# A nanobody against the strand face of a Bradyrhizobium histidine kinase

An arginine stands out among the strands that form this site, with a leucine, an isoleucine and histidines nearby and loops carrying an aspartate and a lysine at the edges. The target is a sensor histidine kinase from Bradyrhizobium, possibly just one domain of it, and the binder is a nanobody. All structures and binding changes here are computed from predicted interfaces, and none is measured.

Target sequence: MLTREMGHRVKNSLASVVAMLRIQAFGTHSTDAKRALEEAGSRVAAIAQVHDHLSQASQIGLIDVDVFLNDFCSRLQRVAGTNVLRCDADPIRLSADHAVPLGLLINELVSNAMKHAYPGRSGPIDISARDIDGCLHLSVSDQGVGLPDGFDIDQPRASLGFRMIKGMVQQLRGHLTVGSNKPTGTRVLFELPLLPSADGVAPAVALVTADRRALEVAR

Starting nanobody: QVQLVESGGGLVQAGGSLRLSCAASGINISDYDLGWYRQAPGKERELVAGIKSYNGSPYYADSVKGRFTISRDNAKNTVYLQMNSLKPEDTAVYYCAAEGLSRDNKDYWGQGTQVTVSS

Modelled complex:
């Protein structure tokens, strides 16, 4: 009850931030600045929608990926113009701690497809989530013009969108693969293990210990 | 051990039909992009048809659209290529492939089956 009320308040506060960013974008004459404000608004709106979903979740600490993805796709379809978004997901449960970075990742991947796949036209954008041997396979695919020759997701890029994608993949501790879709287009695959690591490695404990030591300088 | 085994090739007259089968073992074909490729003598291997893993939708090379139909049977772990209105230009060795996009999934190929279309 109290957690749901706090989630609703967060959503409303973020909706106010989106409204302020939109007003600022309308008042801005620079094309680059206007675009940056609109992109920031889209990202804040994605976070707000994640919190709205979490406030309506039936189980504490978990999200149902199929419900989450369908809700997310409904919002994105309203801003997709004439592109057709199609979402399909297996019944997968994730920790709610993954919801914000996953929502931001999806937002950036779909935004990239909408911006780049179909110059001068529109086309389908397919978003799917599958459980394959205890691993989430989230893909965003289009049938558009495809990637430039020699594209490498790991090369440094100036774009804020690419830096956000890399950051969210790292925060989720997942892996991103970018390749061609057949016969044409781009497919982006995000992989996230649903089970604890099988390697027996405990790097998170080591990282926390190092961070605590750095933060506890006064001792 | 992963195996893809093609069957159904042979000699056929122009205008005729053949149905190729590819039985998979050691993998679940629903987890892979599935494809049929062909290679004529002296030419590079080319895509003929495929099925996308994420939504099961088929896709075709322009040269075979309307004549060939790809399908799969997940219960039998088998992918098919129905080839109608065959032309001498369709003569090639046909290969089945299971293609992974993921860094941990590798591509698997069959040994191939000969299709010969006589004029």
């Amino acid at each position: 009850m109290l957690t749901r009320e706090m989630g609703h308040r967060v959503k409303n506060s973020l909706a106010s931030v989106v409204a302020m960013l939109r007003i600022q974008a309308f008042g801005t004459h620079s094309t680059d600045a206007k675009r940056a404000l609109e992109e920031a608004g889209s990202r804040v709106a994605a976070i707000a929608q994640v919190h709205d979903h979490l406030s309506q979740a039936s189980q504490i600490g978990l999200i149902d990926v199929d419900v989450f993805l369908n809700d997310f796709c409904s919002r994105l379809q309203r801003v997709a113009g004439t592109n057709v978004l199609r979402c399909d997901a297996d019944p997968i449960r994730l920790s709610a701690d993954h919801a914000v970075p996953l929502g931001l990742l999806i937002n950036e991947l779909v935004s990239n497809a909408m911006k780049h796949a179909y110059p001068g036209r529109s086309g389908p954008i397919d978003i799917s989530a599958r459980d394959i041997d205890g691993c989430l396979h989230l893909s965003v695919s289009d049938q558009g013009v495809g990637l430039p020759d020699g594209f490498d997701i790991d090369q440094p890029r100036a774009s804020l969108g690419f830096r956000m994608i890399k950051g969210m993949v790292q925060q989720l501790r997942g892996h991103l693969t970018v390749g061609s879709n057949k016969p044409t287009g781009t497919r982006v695959l995000f992989e996230l293990p649903l089970l604890p690591s099988a390697d027996g490695v405990a790097p998170a404990v080591a990282l926390v210990t190092a961070d605590r030591r750095a933060l506890e300088v006064a001792r | 051990q992963v195996q893809l085994v093609e069957s159904g090739g042979g000699l056929v007259q122009a205008g005729g039909s053949l149905r190729l089968s590819c039985a998979a073992s050691g993998i679940n074909i629903s987890d892979y992009d599935l494809g049929w490729y062909r290679q004529a003598p002296g030419k590079e291997r080319e895509l003929v048809a495929g099925i996308k893993s994420y939504n099961g939708s088929p896709y075709y090379a322009d040269s075979v659209k309307g004549r060939f139909t790809i399908s799969r049977d997940n219960a039998k772990n088998t992918v098919y290529l129905q080839m109608n209105s065959l032309k001498p230009e369709d003569t090639a060795v046909y290969y089945c492939a299971a293609e992974g996009l993921s860094r941990d999934n590798k591509d698997y190929w069959g040994q191939g089956t000969q299709v010969t279309v006589s004029s």

Residues are numbered sequentially along each chain, without an antibody numbering scheme. That arginine is the target's Arg187, and at the start it forms a salt bridge with the binder's Asp33. The binder's Tyr54 lies on the strands, while its Tyr37, Tyr59 and Glu99 gather around the target's Lys182. Each round mutates the running best, which is replaced only when the prediction improves.

## His175 and the Lys182 loop

Round 1 tries R103Y, and the verdict on predicted binding is that it worsens. The binder's Arg103, in CDR3, hydrogen bonds to the target's His175 and rests against it. Tyrosine may be too rigid to do both, but the variant yields no reliable pose in which to check.

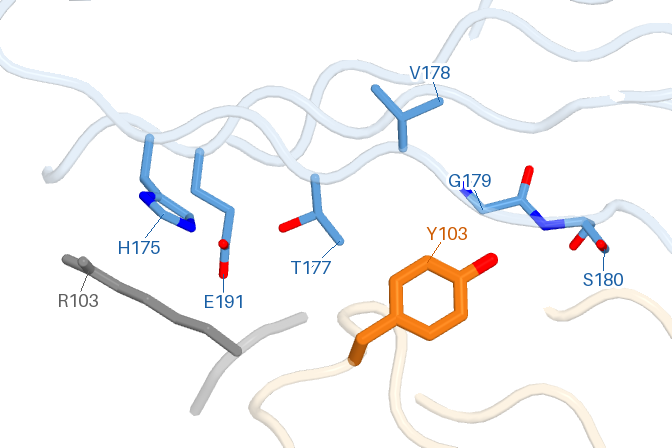
R103Y laid onto the earlier pose near the target's His175 and Glu191, with the old side chain gray, the new one orange and target residues blue. Dashes in these pictures mark polar contacts in a single prediction; the description keeps to bonds found in a majority of the models.

In round 2, the binder bearing K52F+Y59A is predicted to underperform the running best. In CDR2, Lys52 hydrogen bonds to the backbone of the target's Lys182, and Tyr59 lies against Lys182 and Pro183. Phenylalanine cannot donate that bond and alanine offers little surface, so either could be responsible. The variant's placement is uncertain.

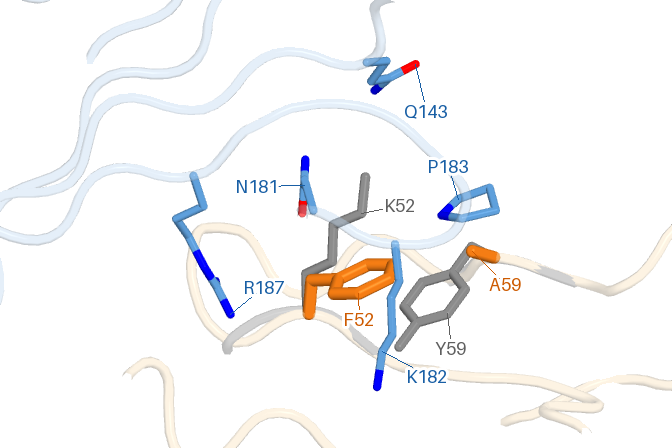
K52F+Y59A laid onto the earlier pose beside the target's Lys182, Pro183 and Arg187.

## CDR2 and Arg187

Round 3, K52D: predicted binding improves over the running best. The binder's residue 52 trades its backbone hydrogen bond for a salt bridge with the target's Arg187, and replacing a positive charge with a negative one beside that arginine probably explains the gain. The pose shifts, and the binder's Asp33 loses its own bridge to Arg187. The binder's Tyr54 leaves the target's Asp126 and Ser141 to lie against Ser139 and His137, hydrogen bonding to the histidine. K52D is carried forward.

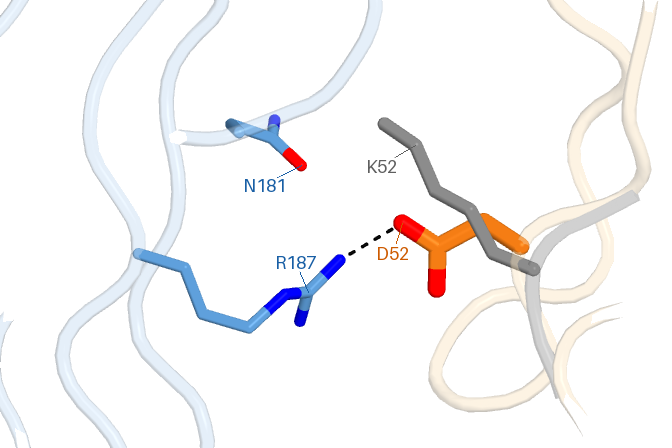
K52D near the target's Asn181 and Arg187, with the old binder laid onto the new pose.

Following S53N+N55K in round 4, predicted binding is greatly reduced. In the running best, the binder's Ser53 makes a backbone hydrogen bond with the target's Arg130, and its Asn55 hydrogen bonds to the target's Asp126. Lysine might seem a natural partner for an aspartate, but it is longer than asparagine and brings positive charge to an arginine-bearing surface. No dependable pose emerges, and the two mutations cannot be separated.

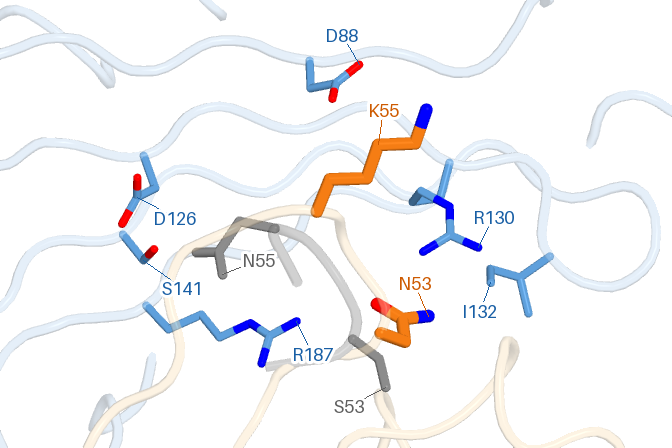
S53N+N55K with the target's Asp126, Arg130, Ile132 and Arg187.

Round 5 tries D52E, and the computed verdict is much worse binding. Glutamate keeps the charge with which the binder's Asp52 pairs with the target's Arg187, adding only a methylene group. Reach therefore seems to matter as well as charge, although the variant cannot be placed with confidence.

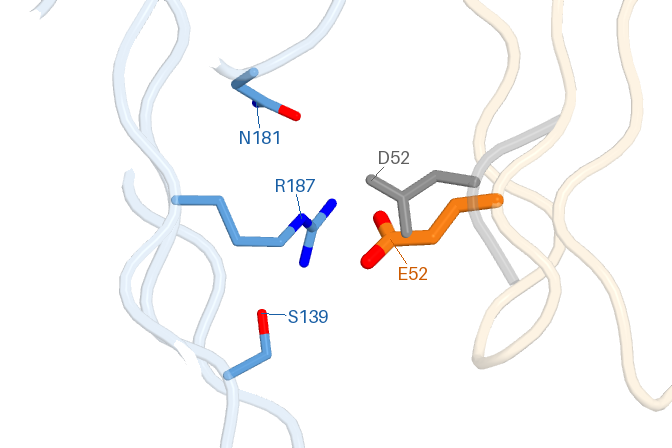
D52E laid onto the earlier pose near the target's Ser139, Asn181 and Arg187.

## The surface around Ile132 and His137

In round 6, the binder bearing D31N+L101R is predicted to outperform the running best. Asp31, in CDR1, sits close to the like-charged Asp133 of the target, whereas the neutral Asn31 just brushes Asp133 and Ile132. In CDR3, Leu101 by now rests on Ile132, and its replacement only grazes the target's Arg187, Leu189, Asp211 and Arg213. The pose moves, and the binder's Asp33 regains its bridge to Arg187. Relief of repulsion is a plausible cause, but neither mutation is tested alone. Both are kept.

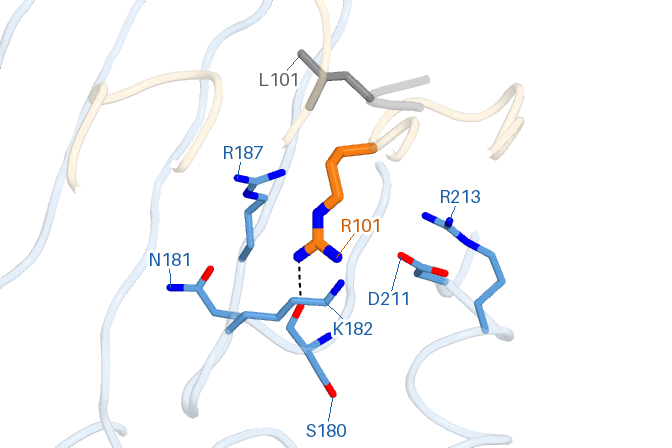
L101R near the target's Lys182, Arg187, Asp211 and Arg213, with the old binder laid onto the new pose.

Round 7, N31S+Y54R: predicted binding deteriorates sharply versus the running best, and no trustworthy pose is found. The binder's Asn31 makes only light contact, while its Tyr54 covers the target's His137, Ser139, Arg187 and Leu189 and hydrogen bonds to His137. Exchanging that ring for a positive charge beside Arg187 is the likelier cause, though N31S may contribute.

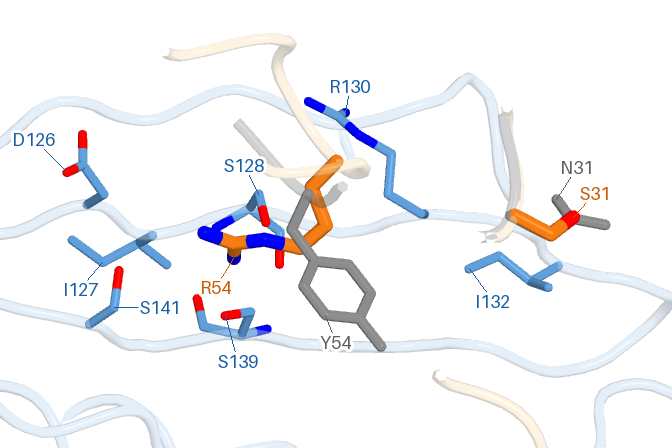
N31S+Y54R laid onto the earlier pose by the target's Ser128, Arg130, Ile132 and Ser139.

Following S53L+S57N in round 8, predicted binding is enhanced. The binder's Ser53 has little contact with the target's Arg187, whereas Leu53 settles against the target's Ile132, a good hydrophobic match. Residue 57, also in CDR2, goes from no lasting contact to a faint one with the target's Arg86. Elsewhere, the binder's Asn31 gains a hydrogen bond to Asp133, its Tyr54 leans on Arg130, and its Asp33 again loses Arg187. The leucine looks the more useful change, but the pair is tested and carried forward together.

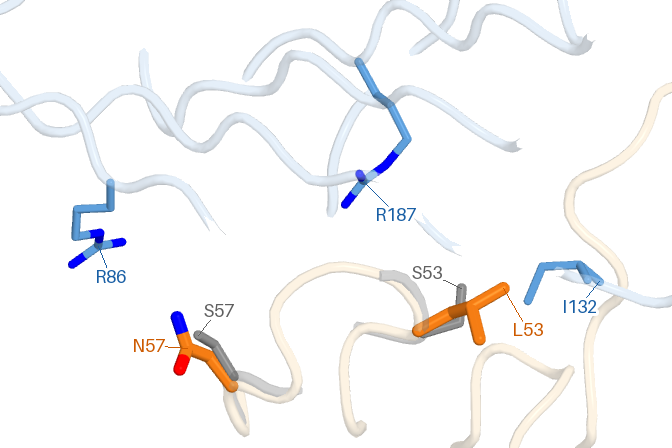
S53L+S57N with the target's Arg86, Ile132 and Arg187.

Round 9 tries D52E in this newer background, and the verdict on predicted binding is that it worsens. This time the binder's Glu52 keeps the salt bridge with the target's Arg187, and its Asp33 regains one, but its Tyr54 no longer rests on Arg130. The contacts do not fully explain the loss. With round 5, it suggests that the shorter acid seats CDR2 better.

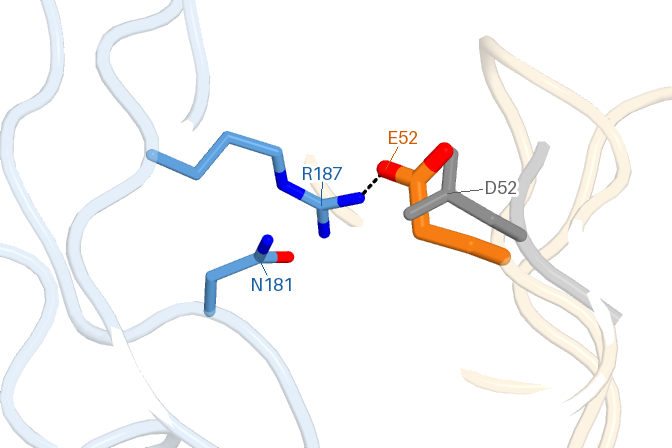
D52E beside the target's Asn181 and Arg187.

## Asp133 and the neighboring strands

In round 10, the binder bearing G100R is predicted to outperform the running best. Gly100, in CDR3, offers a backbone hydrogen bond to the target's Arg213, whereas Arg100 forms a salt bridge with the target's Asp133. As the pose shifts, the binder's Arg101 escapes the like charge of the target's Lys182, and its Asp107 gives up a bridge to Arg213. The new charge pair and the relieved repulsion may both help. G100R joins the running best.

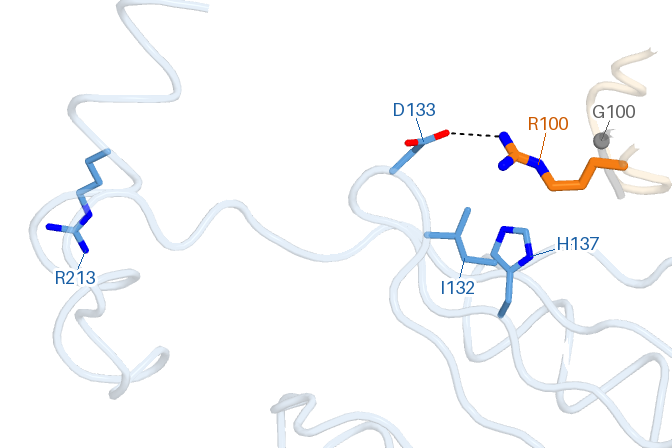
G100R with the target's Ile132, Asp133, His137 and Arg213.

Round 11, Y54I+Y59I: predicted binding falls far below the running best, with no convincing pose. The binder's Tyr54 spans the target's strands and hydrogen bonds to His137, while its Tyr59 lies on the target's Lys182 and Pro183. Isoleucine is hydrophobic but lacks both the flat ring and the hydroxyl. At least one tyrosine appears to supply more than nonpolar bulk.

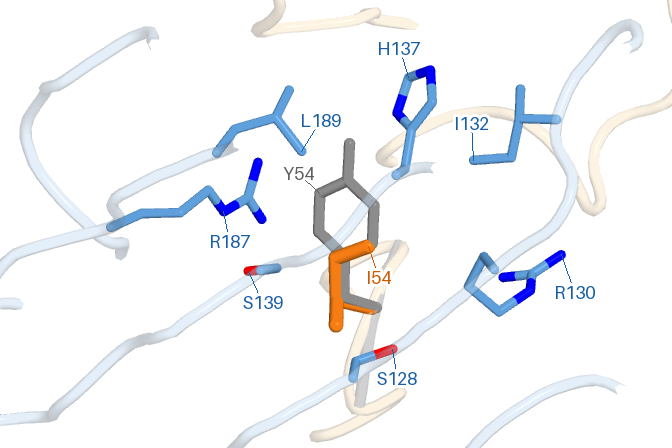
Y54I laid onto the earlier pose over the target's His137, Ser139, Arg187 and Leu189.

Following S30V in round 12, predicted binding is essentially unaltered. The binder's Ser30, in CDR1, makes a backbone hydrogen bond with the target's Arg130, and valine keeps only a glancing contact there. This position seems peripheral, and serine stays.

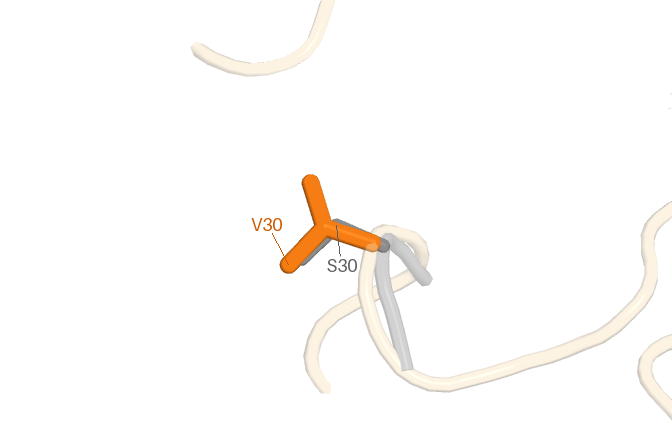
S30V, with no target residue close enough to be drawn.

Round 13 tries L53D, and the computed verdict is much weaker binding. The binder's Asp53 keeps the backbone hydrogen bond to the target's Arg130 and bridges to Arg187, but gives up the packing on Ile132. In the shifted pose, the binder's Asp52 loses Arg187 and its Asn55 loses Asp126, although its Arg103 gains contact with Glu191. The new acid apparently displaces an existing salt bridge while sacrificing a hydrophobic contact.

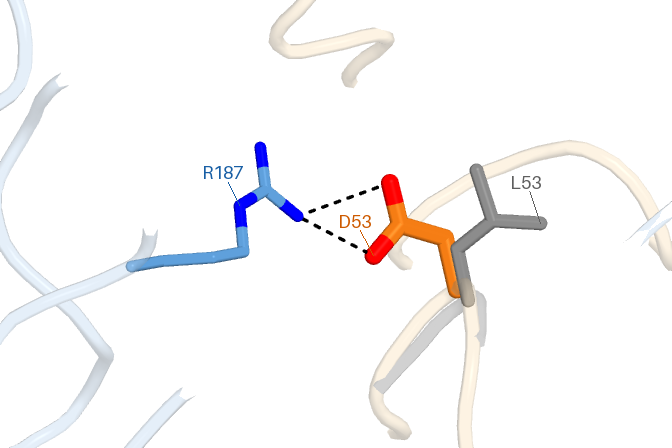
L53D beside the target's Arg187, with the old binder laid onto the new pose.

In round 14, the binder bearing R100S is predicted to underperform the running best. Serine cannot replace the bridge from the binder's Arg100 to the target's Asp133, and it makes no persistent contact. The pose moves, returning the binder's Arg101 to the vicinity of the target's Lys182. This mirrors round 10 and supports a long, positive side chain here.

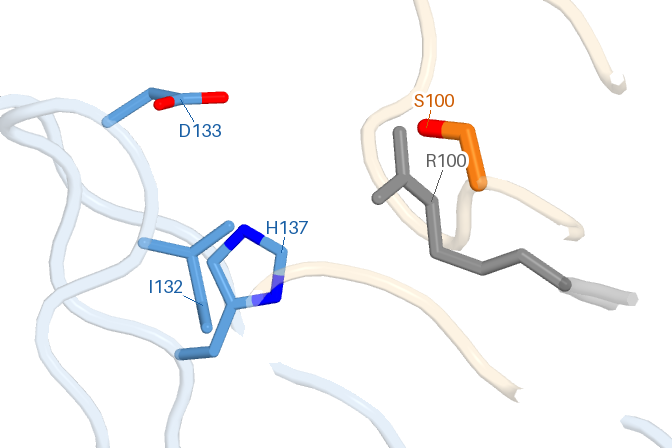
R100S near the target's Ile132, Asp133 and His137.

Round 15, D33Y+S102K: predicted binding deteriorates markedly versus the running best. Asp33, in CDR1, is once more bridged to the target's Arg187, whereas Tyr33 rests on the target's Lys182. In CDR3, the lightly engaged Ser102 becomes a lysine that hydrogen bonds to the target's His175 and lies on Thr177. The pose shifts, however, breaking backbone hydrogen bonds from the binder's Leu53 to Arg130 and from its Tyr54 to Ser128, and pulling its Arg103 off His175. The new contacts seem to come at the expense of CDR2's fit, and either mutation could be the cause.

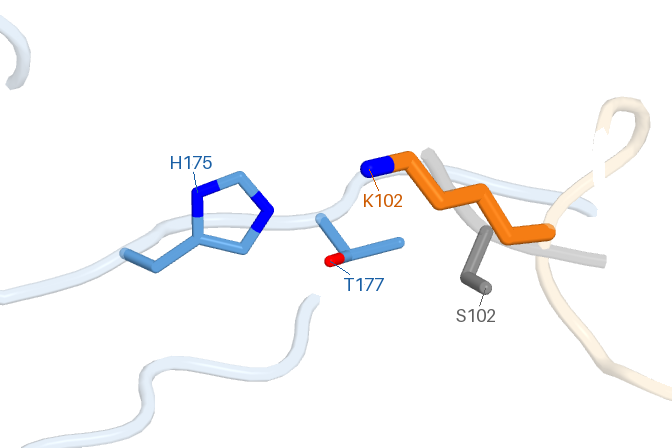
S102K near the target's His175 and Thr177, with the old binder laid onto the new pose.

## What this target wants

The best design overall comes from round 10 and carries D31N+K52D+S53L+S57N+G100R+L101R. It is predicted to bind far better than the starting nanobody, with a confidently modelled interface.

Final nanobody: QVQLVESGGGLVQAGGSLRLSCAASGINISNYDLGWYRQAPGKERELVAGIDLYNGNPYYADSVKGRFTISRDNAKNTVYLQMNSLKPEDTAVYYCAAERRSRDNKDYWGQGTQVTVSS

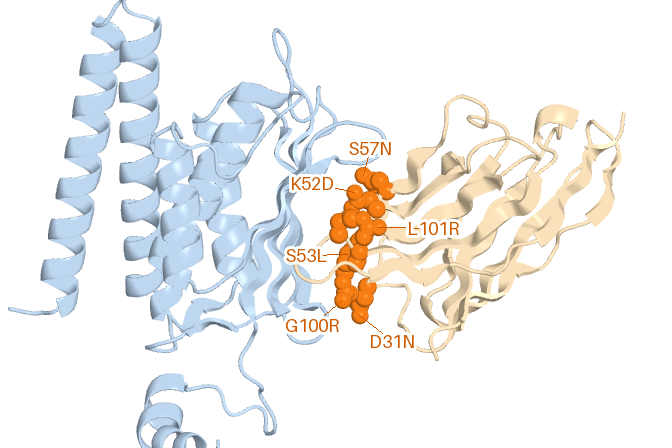
The final complex, with the target pale blue, the binder pale orange and the side chains that differ from the start as orange spheres.

The predictions favor a short acid at binder position 52 for the target's Arg187, and an arginine at 100 for the target's Asp133. Single mutations support both. They also favor hydrophobic leucine at 53 against Ile132 and keeping arginine at 103 against His175.

Evidence from paired mutations is less direct. It favors tyrosine at binder position 54 across the target's His137, Ser139, Arg187 and Leu189, tyrosine at 59 on Lys182 and Pro183, asparagine at 55 for Asp126, and a neutral residue at 31 near Asp133. The binder's Asp33 is worth keeping, though its bridge to Arg187 comes and goes. Its Tyr37 and Glu99 engage Lys182 but remain untested, while position 30 tolerates valine.

The predictions argue against lengthening the acid at 52, adding another at 53, replacing the CDR2 tyrosines, or accepting new contacts that pull CDR2 off the strands.